Substitutions in a minibinder against a Lactobacillus XRE family transcriptional regulator

Target: MSTLSENLKRIRKEKGLSQTELGKRIEMSPQAIHYYETGKREPNYETLRHLAGVLSVSIADLVMDKADEFEDQNRQLENDNDDLTEENQQLYDENQDLKDKLEDRENRLAGIWKQAQDLISDLVDERPYDGIQWVYDDLDEIMERADYD

Starting binder, 92 residues: SDRRERRRRYRRGEFDDDPGYEEYLLSAAEGLSNILKQIRQEQELPESVNALIARGEALIAARAPAAELKPLIKDLIEAIQEQMRLFRERNQ

In silico complex, binder last:
């Protein structure tokens, strides 16, 4: 029993066709279909194309070992999954590094703003020159005027 | 009060020729300029603020007199406070 003969019989039955019905569709006798399904006769390439067309399958579906096909598909899926897992881990690590860098930048900015606040406050209060309070008096008056509108 | 009277004296320019006052103003201008430069390292600043930093550096390097440093210090403080206000608004 060849892989083709087993596949043909299986696919014909899955499509609900008798050997007679399949034979009618490809213009062959039921006996010719029987010979193909028992491995007593090999279809030529043109006959394979007709069988595949009538059964709505590929030639590969007729000629390839189904177990080997599934094994190859499983191996490819496992490789793809391993690749995606590695990429996801790399993206996760890069994302965490970027988040850490952003947090560090925000902390540095907050620290600089605190230093600015402290410096301006110290300049205002420093003796003996009375600091820079004169700047704030002008700004306060401008802000109060704007509030009336 | 004594604080208000001292502020009037500064505005009148009574201390503008005092070498200790000039050093105080230079130190203040340098400190304020350094704050803006540190902020610039972490974020983009408006072109007007970058121009202010450049003008301030030139005046500080030239050891400009108090009459020129006082307006610079006012401009630096106003720029810092405006950028600080914008930062707080974005983070609330």
């Amino acid at each position: 029993m060849s892989t083709l003969s087993e596949n043909l019989k299986r696919i014909r039955k899955e499509k609900g066709l008798s050997q007679t019905e399949l034979g009618k569709r490809i213009e062959m006798s039921p006996q010719a279909i029987h010979y193909y399904e028992t491995g007593k006769r090999e279809p030529n390439y043109e006959t394979l194309r007709h069988l595949a067309g009538v059964l709505s399958v590929s030639i590969a579906d007729l000629v390839m070992d189904k177990a080997d096909e599934f094994e190859d598909q499983n191996r490819q899926l496992e490789n793809d999954n391993d690749d995606l897992t590695e990429e996801n881990q790399q993206l996760y690590d890069e994302n965490q590094d970027l988040k850490d860098k952003l947090e560090d930048r925000e902390n540095r900015l907050a620290g600089i703003w605190k230093q600015a606040q402290d410096l301006i406050s110290d300049l205002v209060d420093e003796r003996p020159y009375d600091g820079i309070q004169w700047v704030y008096d002008d700004l306060d008056e401008i802000m109060e005027r704007a509030d009336y509108d | 009060s004594d604080r208000r009277e001292r502020r009037r004296r500064y505005r009148r320019g009574e201390f503008d020729d005092d070498p200790g006052y000039e050093e105080y103003l230079l130190s203040a201008a340098e400190g304020l300029s350094n704050i803006l430069k540190q902020i610039r390292q972490e974020q983009e600043l408006p072109e007007s603020v970058n121009a202010l930093i450049a003008r301030g550096e030139a005046l500080i390097a030239a050891r400009a007199p108090a009459a020129e440093l006082k307006p610079l210090i006012k401009d630096l403080i106003e720029a810092i406070q405006e950028q600080m206000r914008l930062f707080r608004e974005r983070n609330q």

The site lay in the target's C-terminal region. One helix presented nonpolar L109, I112, W113, L119, I120 and L123, with R105 and R108 at its near end. A loop from R127 to I132 then led into a helical stretch bearing W134 and V135. Binder helices 2 and 4 lay along the nonpolar face, while helix 1 reached the loop and nearby aspartates.

All structures here were computed, and each effect on binding was a prediction drawn from a model's assessment of the interface, never a measurement. Each mutant was compared with the template, meaning the best design up to that point. Substituted residues are always the binder's.

1. I73→V shortened a helix 4 residue that only grazed target I132. The mutant ranked about level with the template and was not kept. Valine made no steady target contact, so the missing methyl group probably contributed little.

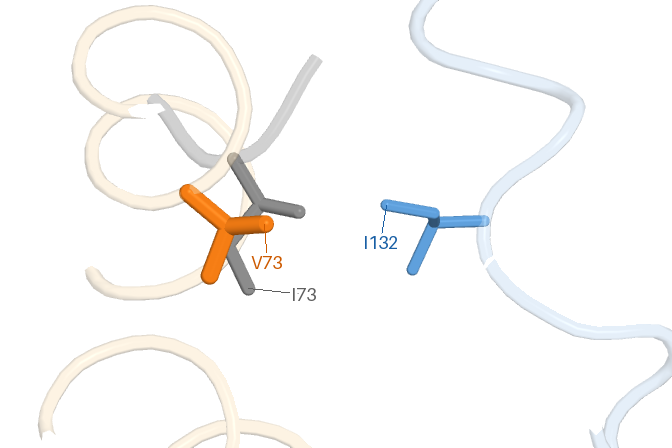
I73→V beside target I132, with the old side chain gray, the new one orange and target residues blue. Only one of the repeated predictions is pictured each time, with dashes for its possible hydrogen bonds; a bond that most other predictions lack is treated as absent in the text.

2. E42→R reversed a charge on helix 2, where the glutamate had formed a salt bridge with target R108, packed against R105, R108 and L109, and hydrogen-bonded to R105 through its backbone. Predicted affinity fell sharply. The model could not place the binder with confidence. Trading a salt bridge for a positive charge beside two arginines probably created repulsion.

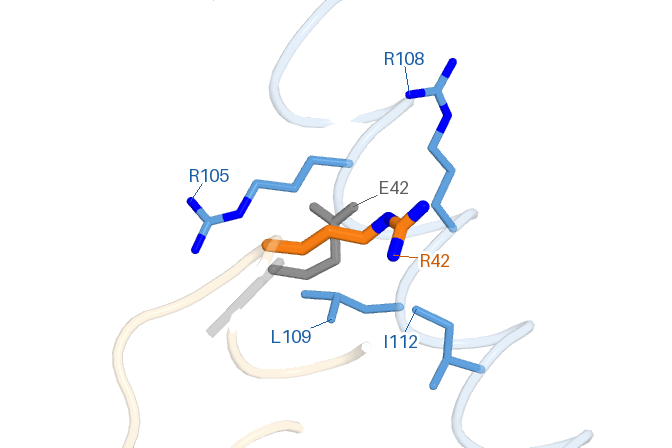
E42→R with target R105, R108, L109 and I112.

3. I39→A trimmed a helix 2 side chain that had rested on target I112 and W113. This mutant was superior by the score and became the template. Alanine kept the W113 contact and gave up I112, while binder I35 also reached W113 and binder Y24 gained target G131. A smaller residue may have let the helix settle more comfortably around the bulky tryptophan.

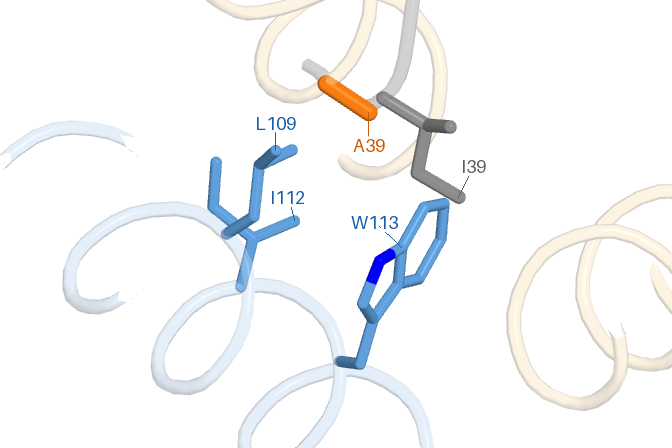
I39→A with target L109, I112 and W113.

4. Y24→W enlarged a helix 2 aromatic that had packed against target L123, E126, Y129, G131 and I132 and hydrogen-bonded to the L123 backbone. The predicted effect was neutral, and tyrosine stayed. Tryptophan covered the same residues and hydrogen-bonded to E126 instead, suggesting that either large ring could serve in this pose.

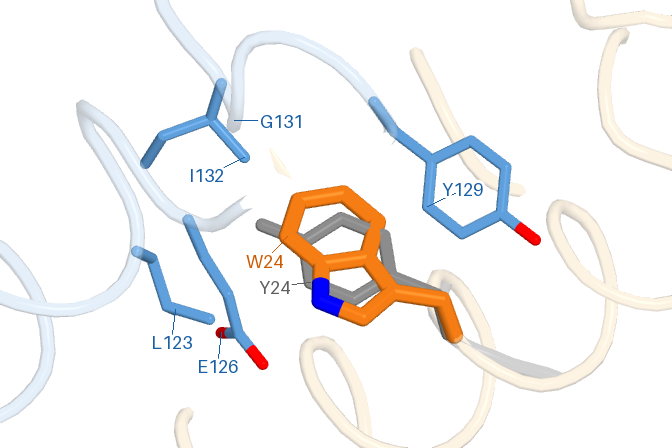
Y24→W among target L123, E126, Y129, G131 and I132.

5. A54→D + I77→T altered a helix 3 residue with no steady target contact and a helix 4 residue lying against target I120, I132 and V135. The ranking hardly moved, so neither was retained. D54 stayed out of the interface, while T77 packed on V135 and Y136. Binder M84 gained target Q117, and binder K74 lost a salt bridge to D138. Gains and losses may have cancelled, though the two substitutions were not separated.

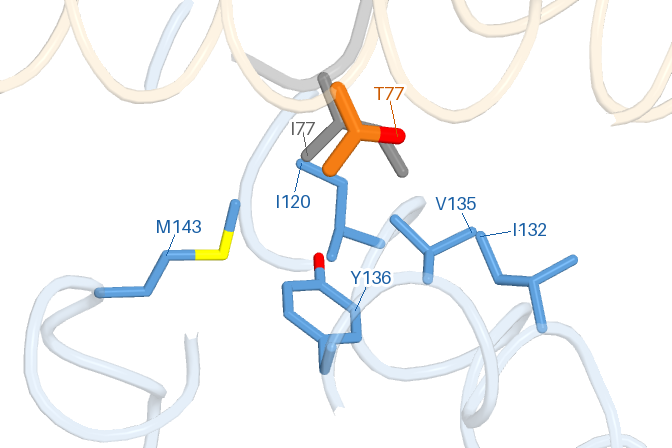
I77→T with target I120, I132, V135, Y136 and M143.

6. K70→G removed a helix 4 side chain that had leaned on target W134. Predicted affinity was essentially unchanged, and the template stood. Glycine merely brushed V135, and the binder shifted: its F15 and Q81 reached target Y129 and A146, while its I77 left I132 and V135. The new arrangement apparently offered about as much as the old.

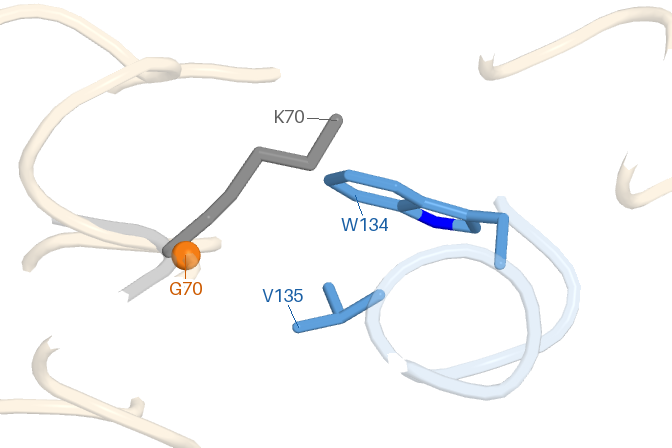
K70→G near target W134 and V135.

7. Y21→E replaced a helix 2 tyrosine that had packed on target Y129 and made hydrogen bonds to W134 and, through its backbone, to Y129. By the score this was a tie, and the mutant was set aside. Glutamate kept only the Y129 packing. As the pose shifted, helix 1 lost contacts with the target loop and helix 4 gained target D138, L139 and I142, perhaps an even trade.

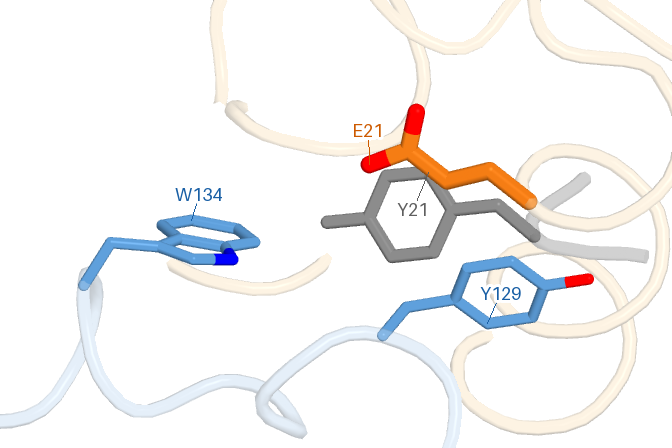
Y21→E with target Y129 and W134.

8. Y21→E + K70→G changed both the tyrosine that touched target Y129 and W134 and the lysine that lay on W134. The double mutant was predicted to bind more tightly and became the template, with A39 retained. In a shifted pose, E21 packed against Y129, G131 and I132 and hydrogen-bonded to the G131 backbone, while G70 lightly touched W134 and V135. Binder G20 gained a backbone hydrogen bond to Y129, and binder Y24 and L25 reached P128 and I132, respectively. Neither substitution had helped alone. Removing both long side chains from around W134 may have allowed the start of helix 2 to nestle against the loop.

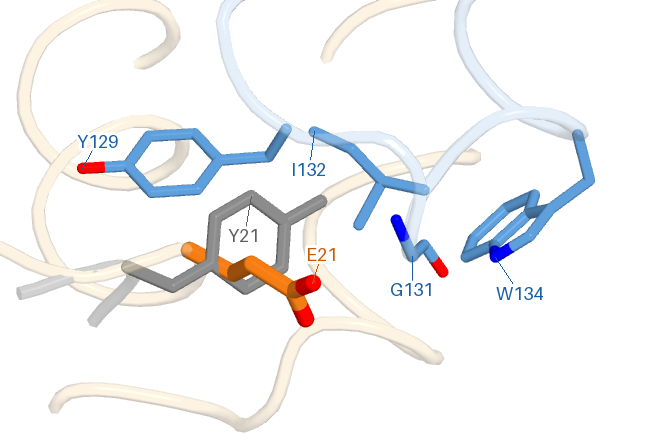
Y21→E with target Y129, G131, I132 and W134.

9. Y24→V removed the helix 2 ring, which by then lay against target P128, Y129 and I132. The mutant ranked lower. Valine held P128 and Y129 but lost I132, and the hydrogen bonds from binder D18 and G20 to Y129 disappeared. Unlike the tryptophan tried earlier, valine was probably too short to span this surface.

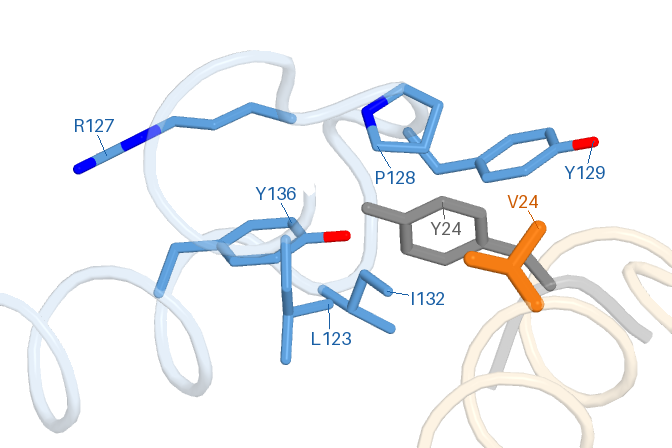
Y24→V with target residues including P128, Y129 and I132.

10. F87→I exchanged a helix 4 aromatic that had covered target L109, A110 and W113. The predicted effect was negative. The binder moved, leaving I87 against L102, R105 and E106 and breaking the contacts of binder D18, G20 and E21 with Y129. Isoleucine remained hydrophobic, but its branched shape likely substituted poorly for a flat ring beside W113.

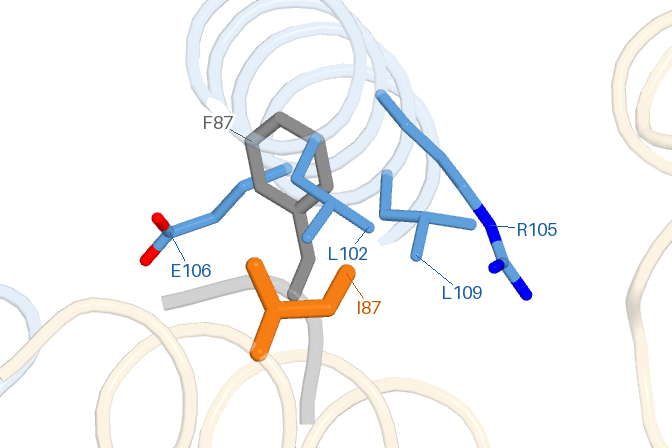
F87→I with target L102, R105, E106 and L109, the old binder overlaid on the new pose.

11. Q38→N took one methylene from a helix 2 residue that had touched target I112. The result was far inferior by the score. Asparagine still touched I112 and added a hydrogen bond to Q115, but the pose shifted, and binder G20 and E21 lost their hydrogen bonds to the target loop. Satisfying the shorter amide may have pulled the helix out of register, although the local contacts alone did not explain so large a drop.

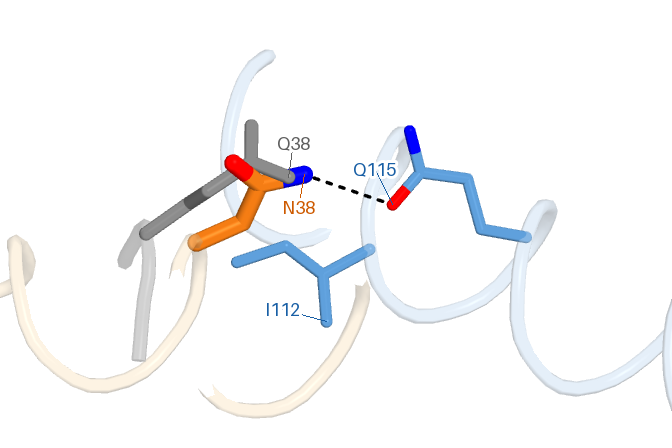
Q38→N with target I112 and Q115, the old binder overlaid on the new pose.

12. E21→L + Y24→W changed two helix 2 residues at the target loop. The glutamate had touched Y129, G131 and I132, with a hydrogen bond to the G131 backbone, and the tyrosine had touched P128, Y129 and I132. The pair was predicted to bind more weakly. L21 reached only P128, W24 lay on L123, R127 and P128, and binder D18 and G20 lost their bonds to Y129. Leucine's side chain cannot hydrogen-bond, which was one plausible cause. Tryptophan had been tolerated only in an earlier pose, however, so it could also have contributed.

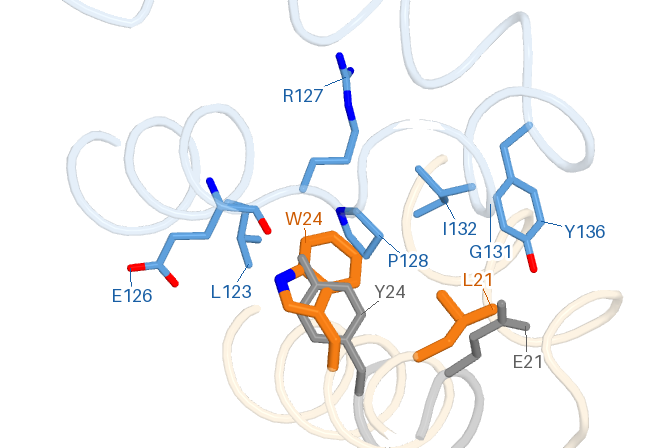
E21→L + Y24→W with target residues including L123, R127, P128, G131 and I132.

13. M84→I introduced a branched side chain on helix 4, where methionine had packed against target W113 and Q117. This mutant ranked much lower. I84 ended up on L109 and A110 in a displaced pose, and binder D18, G20 and E21 lost their hold on Y129. The long, flexible methionine probably fitted alongside W113 in a way that the stiffer isoleucine could not.

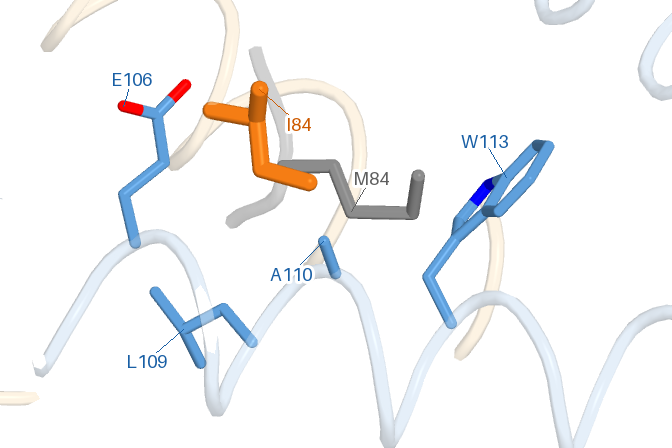
M84→I with target E106, L109, A110 and W113, the old binder overlaid on the new pose.

14. L32→D + L36→H replaced two helix 2 leucines, the first seated on target L119 and L123 and the second just skimming W113. Predicted affinity fell steeply, and no reliable binding pose emerged. Burying an aspartate against leucines would be costly, making it the likelier cause, but the histidine's share was not isolated.

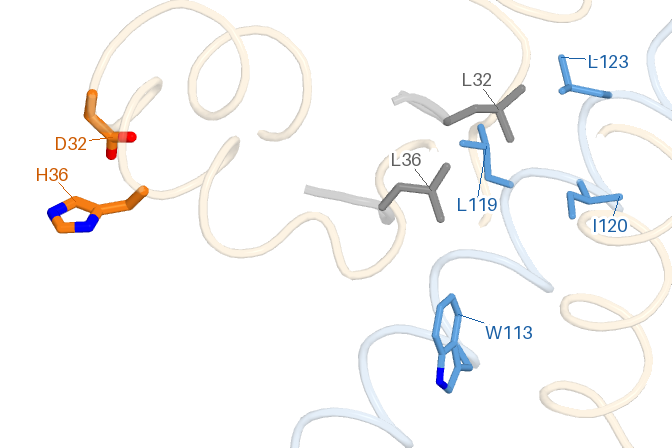
L32→D + L36→H with target W113, L119, I120 and L123, the mutant overlaid on the earlier pose.

15. Y10→A removed a helix 1 ring that made only glancing contact with target P128. The predicted effect was strongly negative. Alanine had no steady target contact, and so small a loss at the interface did not account for the outcome. The tyrosine may have supported the binder's own fold.

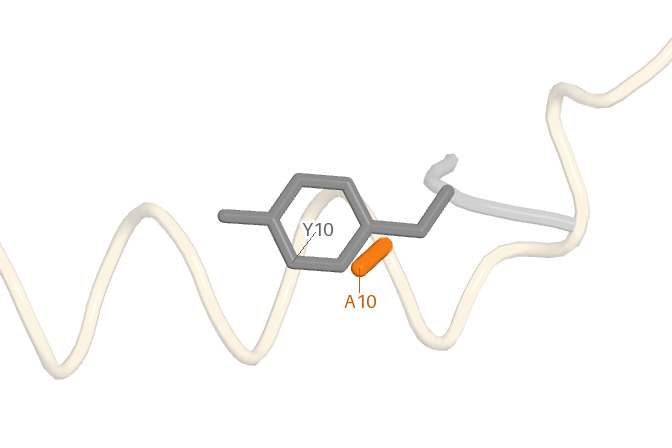
Y10→A with the old binder overlaid on the new pose and no target residue close enough to be drawn.

16. I77→V shortened a helix 4 residue that had packed between target I120 and I142. The mutant was predicted to bind far more weakly. Valine touched A116 instead, the binder shifted, and its D18, G20 and E21 lost Y129. Similarly sized threonine had been tolerated alongside A54→D, but before I77 contacted I142. The need for isoleucine's reach therefore seemed specific to the later pose.

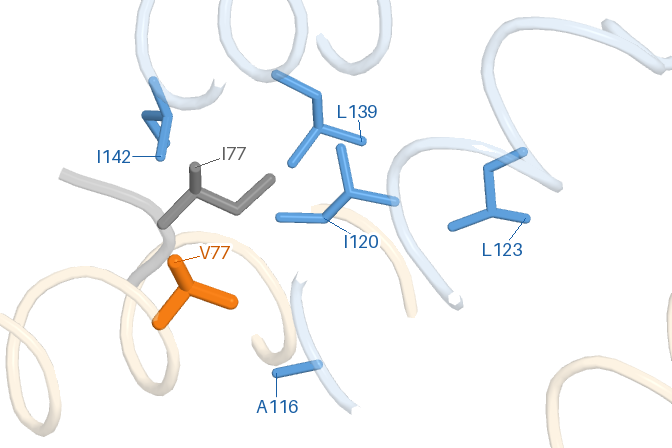
I77→V with target A116, I120, L123, L139 and I142.

The best design overall was mutant 8, carrying Y21→E + I39→A + K70→G. It ranked far higher than the starting binder, and its interface was predicted with confidence.

Final binder: SDRRERRRRYRRGEFDDDPGEEEYLLSAAEGLSNILKQARQEQELPESVNALIARGEALIAARAPAAELGPLIKDLIEAIQEQMRLFRERNQ

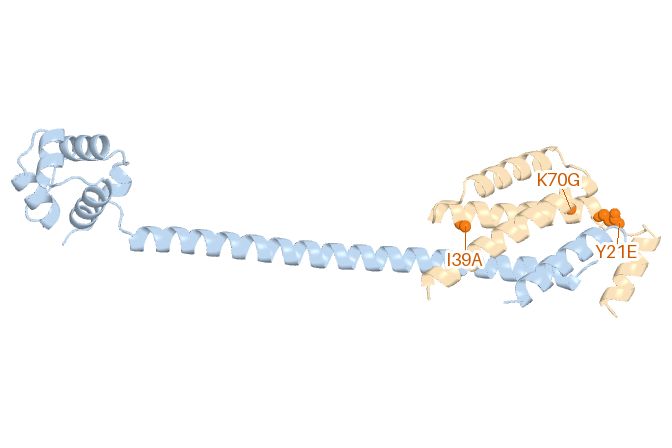
The whole final complex, with the target pale blue, the binder pale orange and side chains that differ from the start shown as orange spheres.

Along the target helix, the predictions favored well-shaped nonpolar contacts. Target W113 was best surrounded by a small residue at binder position 39, flexible methionine at 84 and an aromatic at 87. Binder L32 covered target L119 and L123, I77 bridged I120 and I142, and Q38 rested on I112. Position 42 suited an acidic side chain facing target R108.

At the target loop, the predictions favored E21 together with G70, a large ring at 24, and hydrogen bonds from binder D18, G20 and E21 to target Y129 and G131. Several lower-ranking mutants lost these bonds even when the substitution lay far away. The changes to avoid in this pose were a positive charge at 42, the polar pair at 32 and 36, isoleucine at 84 or 87, leucine at 21 paired with tryptophan at 24, and shorter side chains at 10, 24, 38 or 77.